Engineer: How does a small protein grip a site that mixes greasy helix faces with exposed strand edges? The side chains there need nonpolar cover, while the backbone needs hydrogen-bond partners. The target is a Bacillus PucR family transcriptional regulator, and the design is a 63-residue minibinder.

Target: MVKGDMGIVLMEETGSWSKMSGRLLSFLKQLQMLVSIQANHTISFGVSLTSCRTTHLSEGYSEALEALQAGHLSSQAEYIQFYQAKDVPDLLKLIPRKDLVTFHQMHLHPVYEADQNLLHTLSVYLETHCHISETAKRLSIHRNTVIYRLEKCEELLRISLKDPEATLRLRLALRIQMLLSPHPD

Starting binder: EEDEVTAEVKDGLITFYVKPPGSDKVYTITIRLDDEEPSVLVITFNEGDDGVFFVVPARPKKN

Modelled complex:
């Protein structure tokens, strides 16, 4: 182990993580209560991501430390913070706002400024894995209208929606738009 | 249902005695109070095949 004073507790639970995390959270809250009552202290937990059979000591420690630091930002006197793998919005937030705006302007702005119906149709088209008929169904419009709008998007953006690199960039630009939107959306 | 947990404070440490539901064993966890270096503990599943790390600061209560 990394430290000579580390505690080890064997938990004999092999179920899903959701069952494990619930029992673990209850256990950690018991510890917080005992520390409060018996030592007049607060105790906080930064918790690494579980279920990794190949997790080495340094990776687990780093995850737990990062989780602890994230929990500290909450300003609560004591907390239990689990490490969360970053999702797309979390990764995008690491990028300076100026660069996010530039990317959005480069790849989506001509449609964004032209017509909200074009933008909405493009968004739904991408959500349906580029299926025109499902897009028309979700928008309650004729498939010919979807085709017309998508052709207008291709013209304004000077791209082909059959190009997977173009649709990747558009999906990113749409996610960036959601991050840049003022609240409430 | 719940783990049976008791605690003892001694010499700047708090020691937890943990008995999981249906277990014959009692496990011991020790956490340092008021140390610049937070305690680190590992909870293992299925005899140490997989594990979760905890970084655990303890601080005096504030008013």
């Amino acid at each position: 182990m990394v430290k000579g004073d580390m505690g080890i507790v064997l938990m004999e639970e092999t179920g899903s993580w959701s069952k494990m995390s619930g029992r673990l959270l209850s256990f950690l809250k018991q510890l917080q209560m005992l520390v409060s009552i018996q030592a007049n202290h607060t105790i906080s937990f930064g918790v690494s991501l579980t279920s990794c059979r190949t997790t080495h000591l340094s990776e687990g420690y780093s995850e737990a430390l990062e989780a602890l630091q994230a929990g500290h930002l909450s300003s609560q006197a004591e907390y239990i913070q689990f490490y969360q793998a970053k999702d797309v919005p979390d990764l995008l937030k690491l990028i300076p706002r100026k660069d996010l705006v530039t990317f959005h302007q480069m790849h989506l702005h001509p449609v964004y400024e032209a017509d909200q119906n074009l933008l909405h149709t493009l968004s739904v088209y991408l959500e349906t894995h580029c299926h025109i008929s499902e897009t028309a169904k979700r928008l309650s419009i004729h498939r010919n209208t979807v085709i017309y709008r998508l052709e207008k998007c291709e013209e304004l953006l000077r791209i082909s929606l059959k190009d997977p690199e173009a649709t990747l960039r558009l999906r990113l630009a749409l996610r960036i738009q959601m991050l840049l939107s003022p609240h409430p959306d | 249902e719940e783990d049976e947990v008791t605690a003892e404070v001694k010499d700047g440490l708090i020691t937890f005695y943990v008995k999981p539901p249906g277990s014959d064993k009692v496990y011991t966890i020790t956490i340092r109070l008021d140390d610049e270096e937070p305690s680190v503990l590992v909870i293992t599943f299925n005899e140490g095949d997989d594990g979760v790390f905890f970084v655990v600061p303890a601080r005096p209560k504030k008013n």

Analyst: It has to supply both together. All structures and outcomes here are computed, not measured, with each effect drawn from comparing predicted interfaces. Each mutant is set against the incumbent, the best design so far.

Engineer: With binder edits F to Y at position 53 and F to I at position 54, is binding tighter or looser?

Analyst: Tighter, by prediction, so both are carried forward. On the binder's fifth strand, Y53 keeps its contacts with target L57 and G60 and adds a hydrogen bond involving S48. I54 still meets target L28, F45 and V47, while binder I43 picks up the L24 it leaves. The smaller side chain may let the strands settle, though neither edit is isolated.

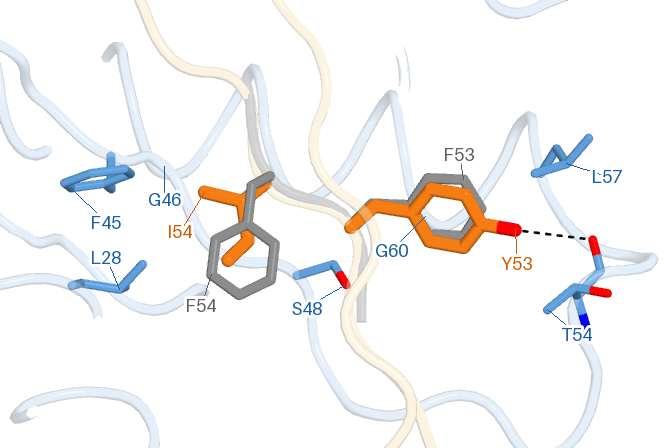
F to Y at position 53 and F to I at position 54 near target L28, F45, S48 and L57, with old side chains gray, new ones orange and the target blue. Each close-up shows one of several predicted models, with close polar atoms joined by dashes; the description keeps to bonds found in a majority of the models.

Engineer: Suppose the incumbent acquires V to F at position 5 and L to H at position 33. Which way does binding move?

Analyst: Sharply downward, the prediction says. Binder V5 lay against target F27 and L34, and loop residue L33 against target A39 and H41. The mutant has no reliable pose, so crowding or added polarity is only a guess.

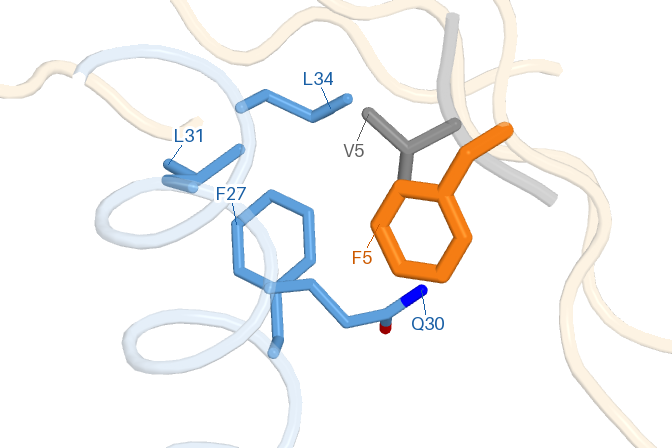
V to F at position 5, overlaid on the earlier pose beside target F27 and L34.

Engineer: Do V to I at position 18 and E to F at position 47 reduce affinity?

Analyst: Yes, predicted affinity falls steeply. Binder V18 touched target F27, while E47, in a loop, grazed target L10. The mutant cannot be placed with confidence, and the old contacts don't explain why.

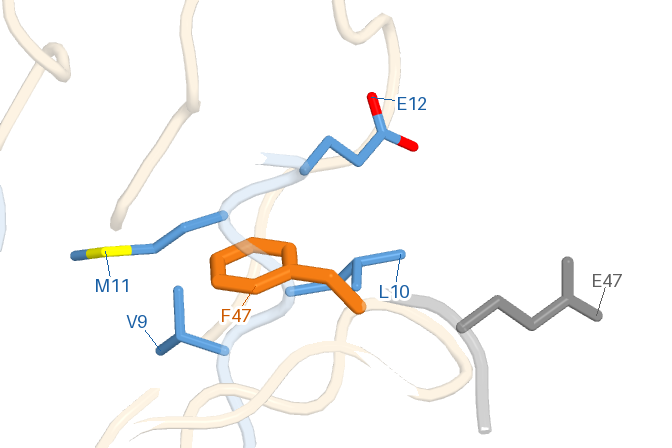
E to F at position 47, overlaid on the earlier pose near target L10 and M11.

Engineer: With I to M at position 43 and F to K at position 45, does the binder hold on differently?

Analyst: Yes, it loses much of its modelled hold. These fourth-strand residues covered target V9, M11, W17, M20, L24 and F27. M43 retains only L24, K45 just brushes L10, and binder T44 loses its backbone bond to target M11. A charge probably suits this greasy patch poorly.

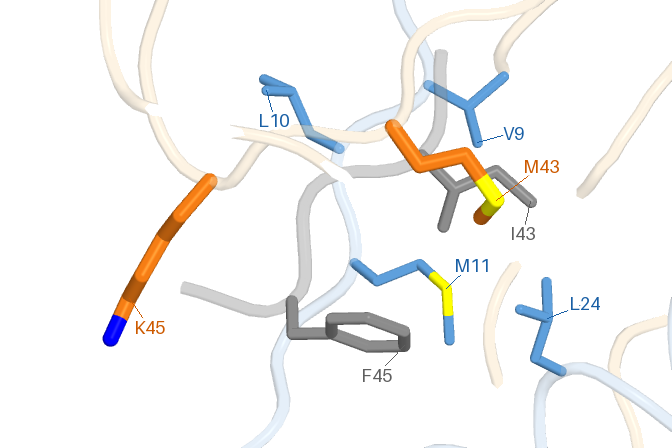
I to M at position 43 and F to K at position 45 near target V9, M11 and L24, with the old binder overlaid on the new pose.

Engineer: Where does the mutant with V to I at position 52 and P to V at position 57 stand?

Analyst: Ahead in the predictions, and it becomes the incumbent. Binder residue 52 trades target W17 and V47 for M20, keeping T50. P57 paired with target S44, whereas V57 pairs with G46 and packs against Y61 and A64. The fifth strand has slid two residues along its partner. Valine offers the backbone NH that proline lacks, which plausibly helps this new register.

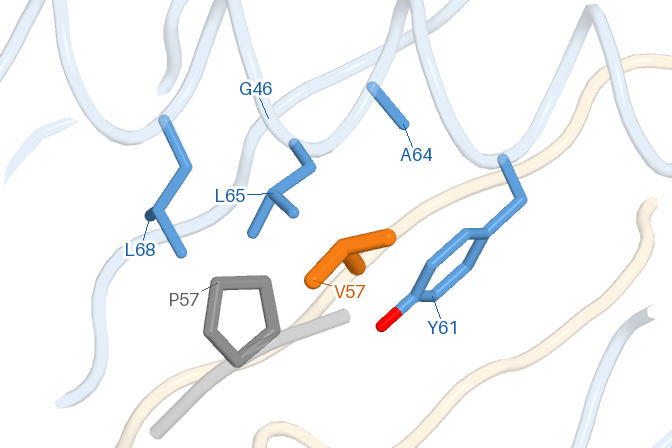
P to V at position 57 near target G46, Y61 and A64, with the old binder overlaid on the new pose.

Engineer: Is binding tighter or looser with V to F at position 18 and I to Y at position 52?

Analyst: Looser, as modelled. Binder F18 reaches target V9 as well as F27, but Y52 gives up target M20 and T50 and only skims S51 and C52. The ring may not fit where isoleucine sat.

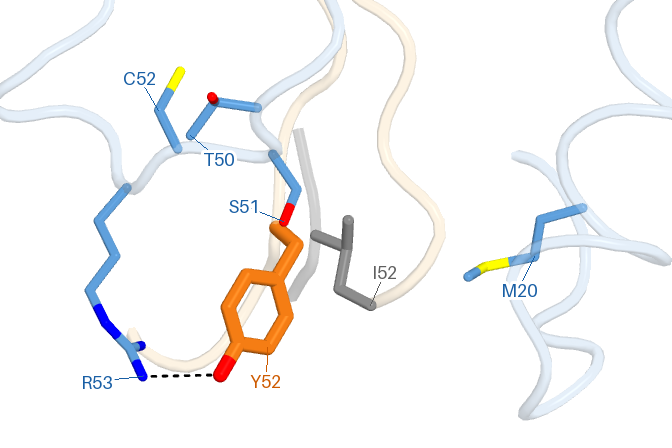
I to Y at position 52 near target M20, T50, S51 and C52.

Engineer: If the incumbent takes E to P at position 8 and V to P at position 56, where does binding go?

Analyst: Far down, by prediction. Binder residue 8 loses a faint contact with target Q38. Residue 56 moves from target L28, F45 and V47 to I43 and F45 as the pose shifts, and binder V42 unpairs from target G7. Both prolines fall in strands, whose hydrogen bonding they probably disrupt.

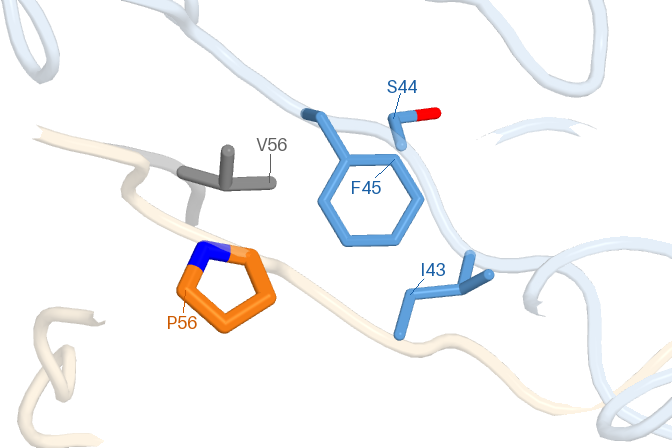
V to P at position 56 near target I43 and F45, with the old binder overlaid on the new pose.

Engineer: Do F to L at position 45 and Y to F at position 53 cost affinity?

Analyst: Yes, computed affinity drops. Binder residue 45 keeps target M20 but loses M11 and E13, perhaps because leucine covers less. Residue 53 pairs with target S48 instead of S51, suggesting a slip to the old register.

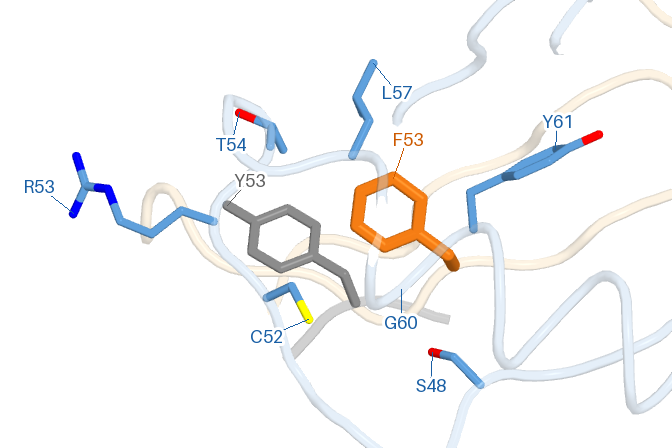
Y to F at position 53 near target S48, L57 and G60, with the old binder overlaid on the new pose.

Engineer: Does the grip change with I to T at position 29 and I to K at position 43?

Analyst: Yes, the predicted grip is much weaker. Binder residue 29 leaves target V9 and F27 for M6, and residue 43 exchanges target V9 and M11 for L10, keeping L24. Both isoleucines covered V9, and polar replacements presumably do that badly.

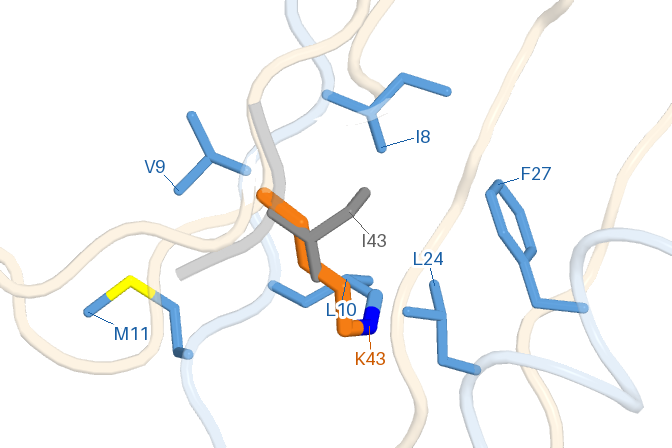
I to K at position 43 near target V9, L10, M11 and L24.

Engineer: Where do E to N at position 2 and P to Q at position 21 leave the design?

Analyst: Level in the predictions, so the incumbent stays. Binder residue 2 grazes target Q30 either way, and residue 21 swaps packing against target R23 for a hydrogen bond. These loop positions seem tolerant.

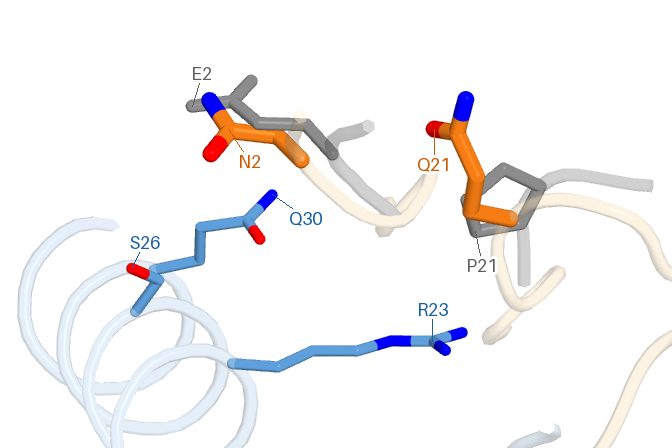
E to N at position 2 and P to Q at position 21 near target R23 and Q30.

Engineer: Do A to R at position 7 and S to I at position 39 tighten or loosen binding?

Analyst: They are predicted to loosen it greatly. Binder R7 keeps target L34 and adds Q38, while residue 39 still hardly meets target D5. Binder V9 and L33 both lose target A39, but that scarcely explains so large a drop.

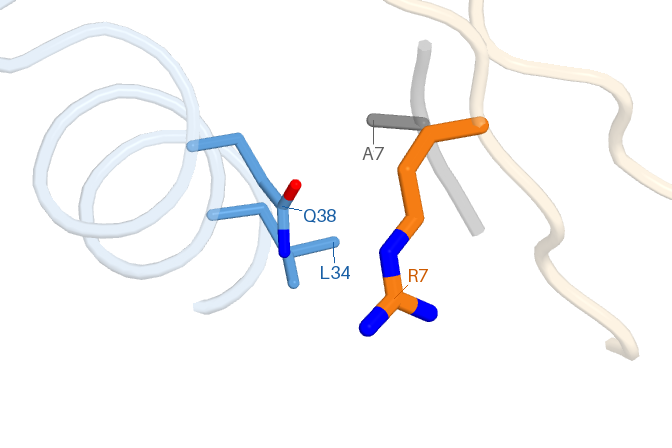
A to R at position 7 beside target L34 and Q38.

Engineer: Imagine E to A at position 47 and V to N at position 57. Which way does binding move?

Analyst: Downward, in the model. Binder residue 47 loses target L10. N57 abandons target G46, Y61 and A64 for S44 and L68, shifting the pose to the old register. Asparagine has a backbone NH too, so valine's nonpolar, strand-favoring side chain may also matter.

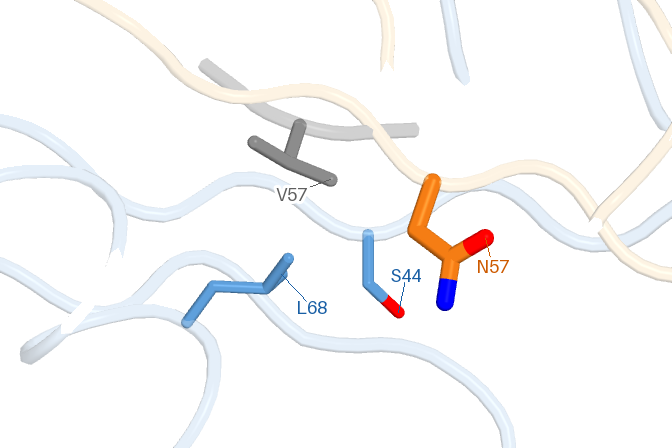
V to N at position 57 near target S44 and L68, with the old binder overlaid on the new pose.

Engineer: Do Y to W at position 27 and L to A at position 33 lower affinity?

Analyst: Yes, predicted affinity is far lower. On the binder's third strand, W27 keeps target L10 but loses V9. A33 loses target A39 and hardly reaches H41. Either loss of nonpolar cover could be responsible.

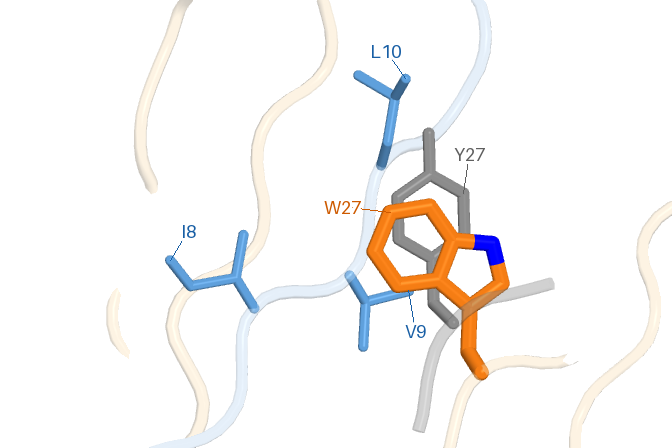
Y to W at position 27 beside target V9 and L10.

Engineer: Does the hold change with E to D at position 2 and A to M at position 7?

Analyst: Not really; the modelled hold is similar, and neither is kept. Binder residue 2 drifts off target Q30. M7 extends from target L34 to V35 and Q38, but binder V9 loses Q38 and A39, so the changes may cancel.

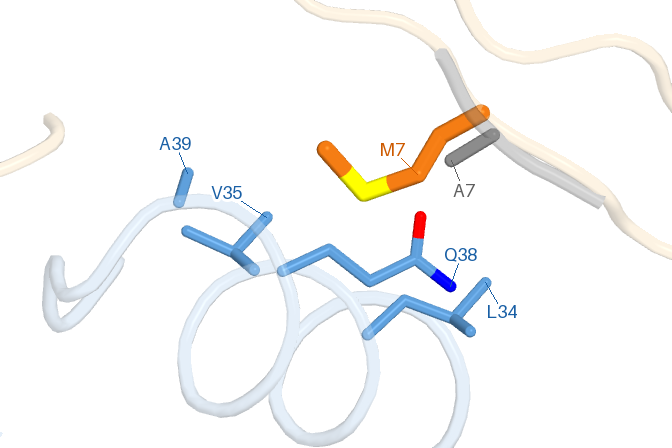
A to M at position 7 beside target L34, V35 and Q38.

Engineer: Where does the mutant with V to W at position 55 and P to Y at position 60 stand?

Analyst: Far behind, by prediction. Binder W55 stays paired with target S48 but trades Y61 for L57. Residue 60 leaves target I43 for V35 and H41, hydrogen bonding to the latter. Contacts with target F27 and A39 are lost elsewhere, so the large rings may unseat the sheet.

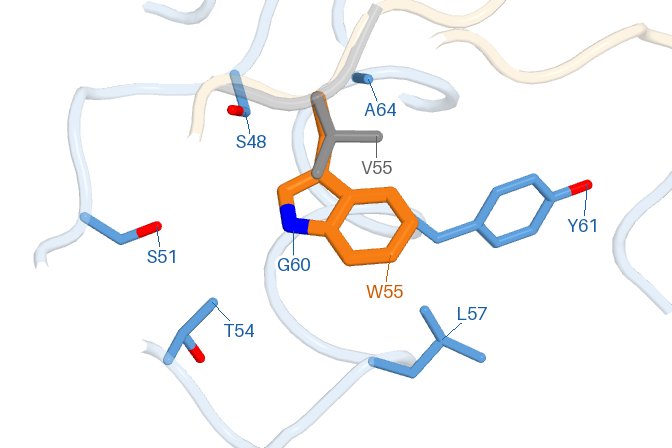
V to W at position 55 near target S48, L57, G60 and Y61.

Engineer: Is binding tighter or looser with E to F at position 1 and V to Y at position 5?

Analyst: Looser, as computed. Binder F1, previously a free glutamate, and Y5 both reach target Q30, and Y5 keeps F27 and L34. But binder D3 loses target F27, its Q30 hydrogen bond and its R23 salt bridge. The rings may displace it.

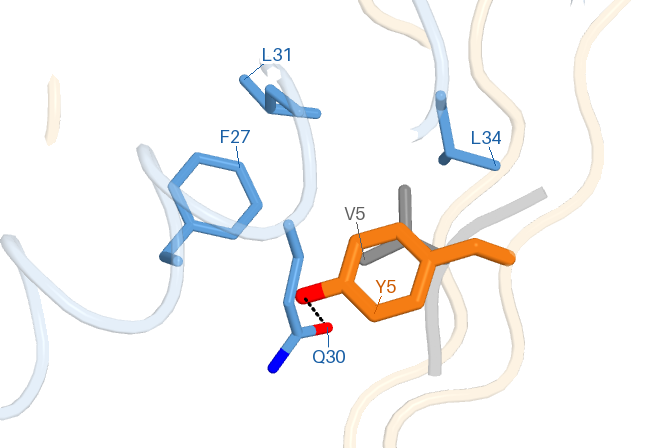
V to Y at position 5 beside target F27, Q30 and L34.

Engineer: Given R to L at position 32 and N to S at position 63, where does binding go?

Analyst: Probably nowhere; the prediction is flat, and the incumbent stays. Binder residue 32 loses its salt bridge to target D5. S63 keeps its backbone pairing with target N40 but lets go of H41 and T42. These polar contacts appear dispensable.

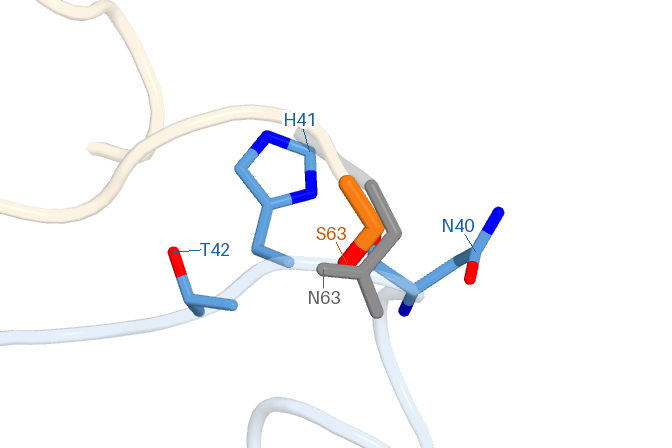
N to S at position 63 near target N40, H41 and T42.

Engineer: Which design is best overall?

Analyst: The one with F to Y at position 53, F to I at position 54, V to I at position 52 and P to V at position 57. Its predicted interface is confident and ranks far above the start.

Final binder: EEDEVTAEVKDGLITFYVKPPGSDKVYTITIRLDDEEPSVLVITFNEGDDGIYIVVVARPKKN

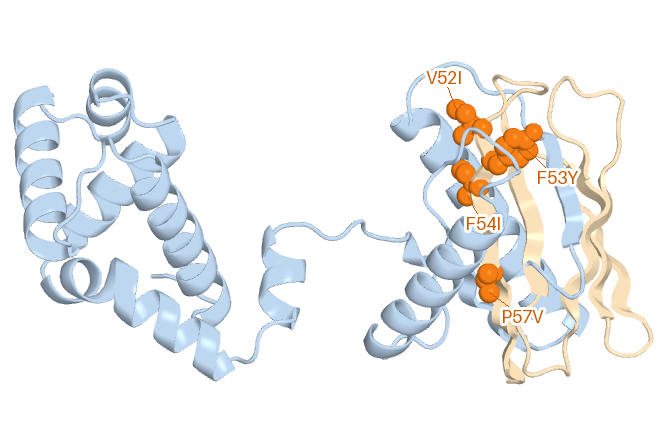
The final complex, with the target pale blue, the binder pale orange and the changed side chains as orange spheres.

Engineer: What does this target want from a binder?

Analyst: The predictions favor two paired strands backed by nonpolar side chains. The binder's fourth strand follows target residues 5 to 11, with I43 and F45 covering target V9, M11, M20 and L24, helped by binder Y27 and I29. Its fifth follows target residues 42 to 51, with Y53 and compact, branched residues at 52 and 54 to 57. Binder V5, F16, V18 and L33 cover the target helix from F27 to A39.

Binder positions 2, 21, 32 and 63 look permissive. Because edits came in pairs, individual blame is uncertain, but the predictions disfavor lysine at 43 or 45, new prolines within strands, and large rings at 5, 18, 52 or 55.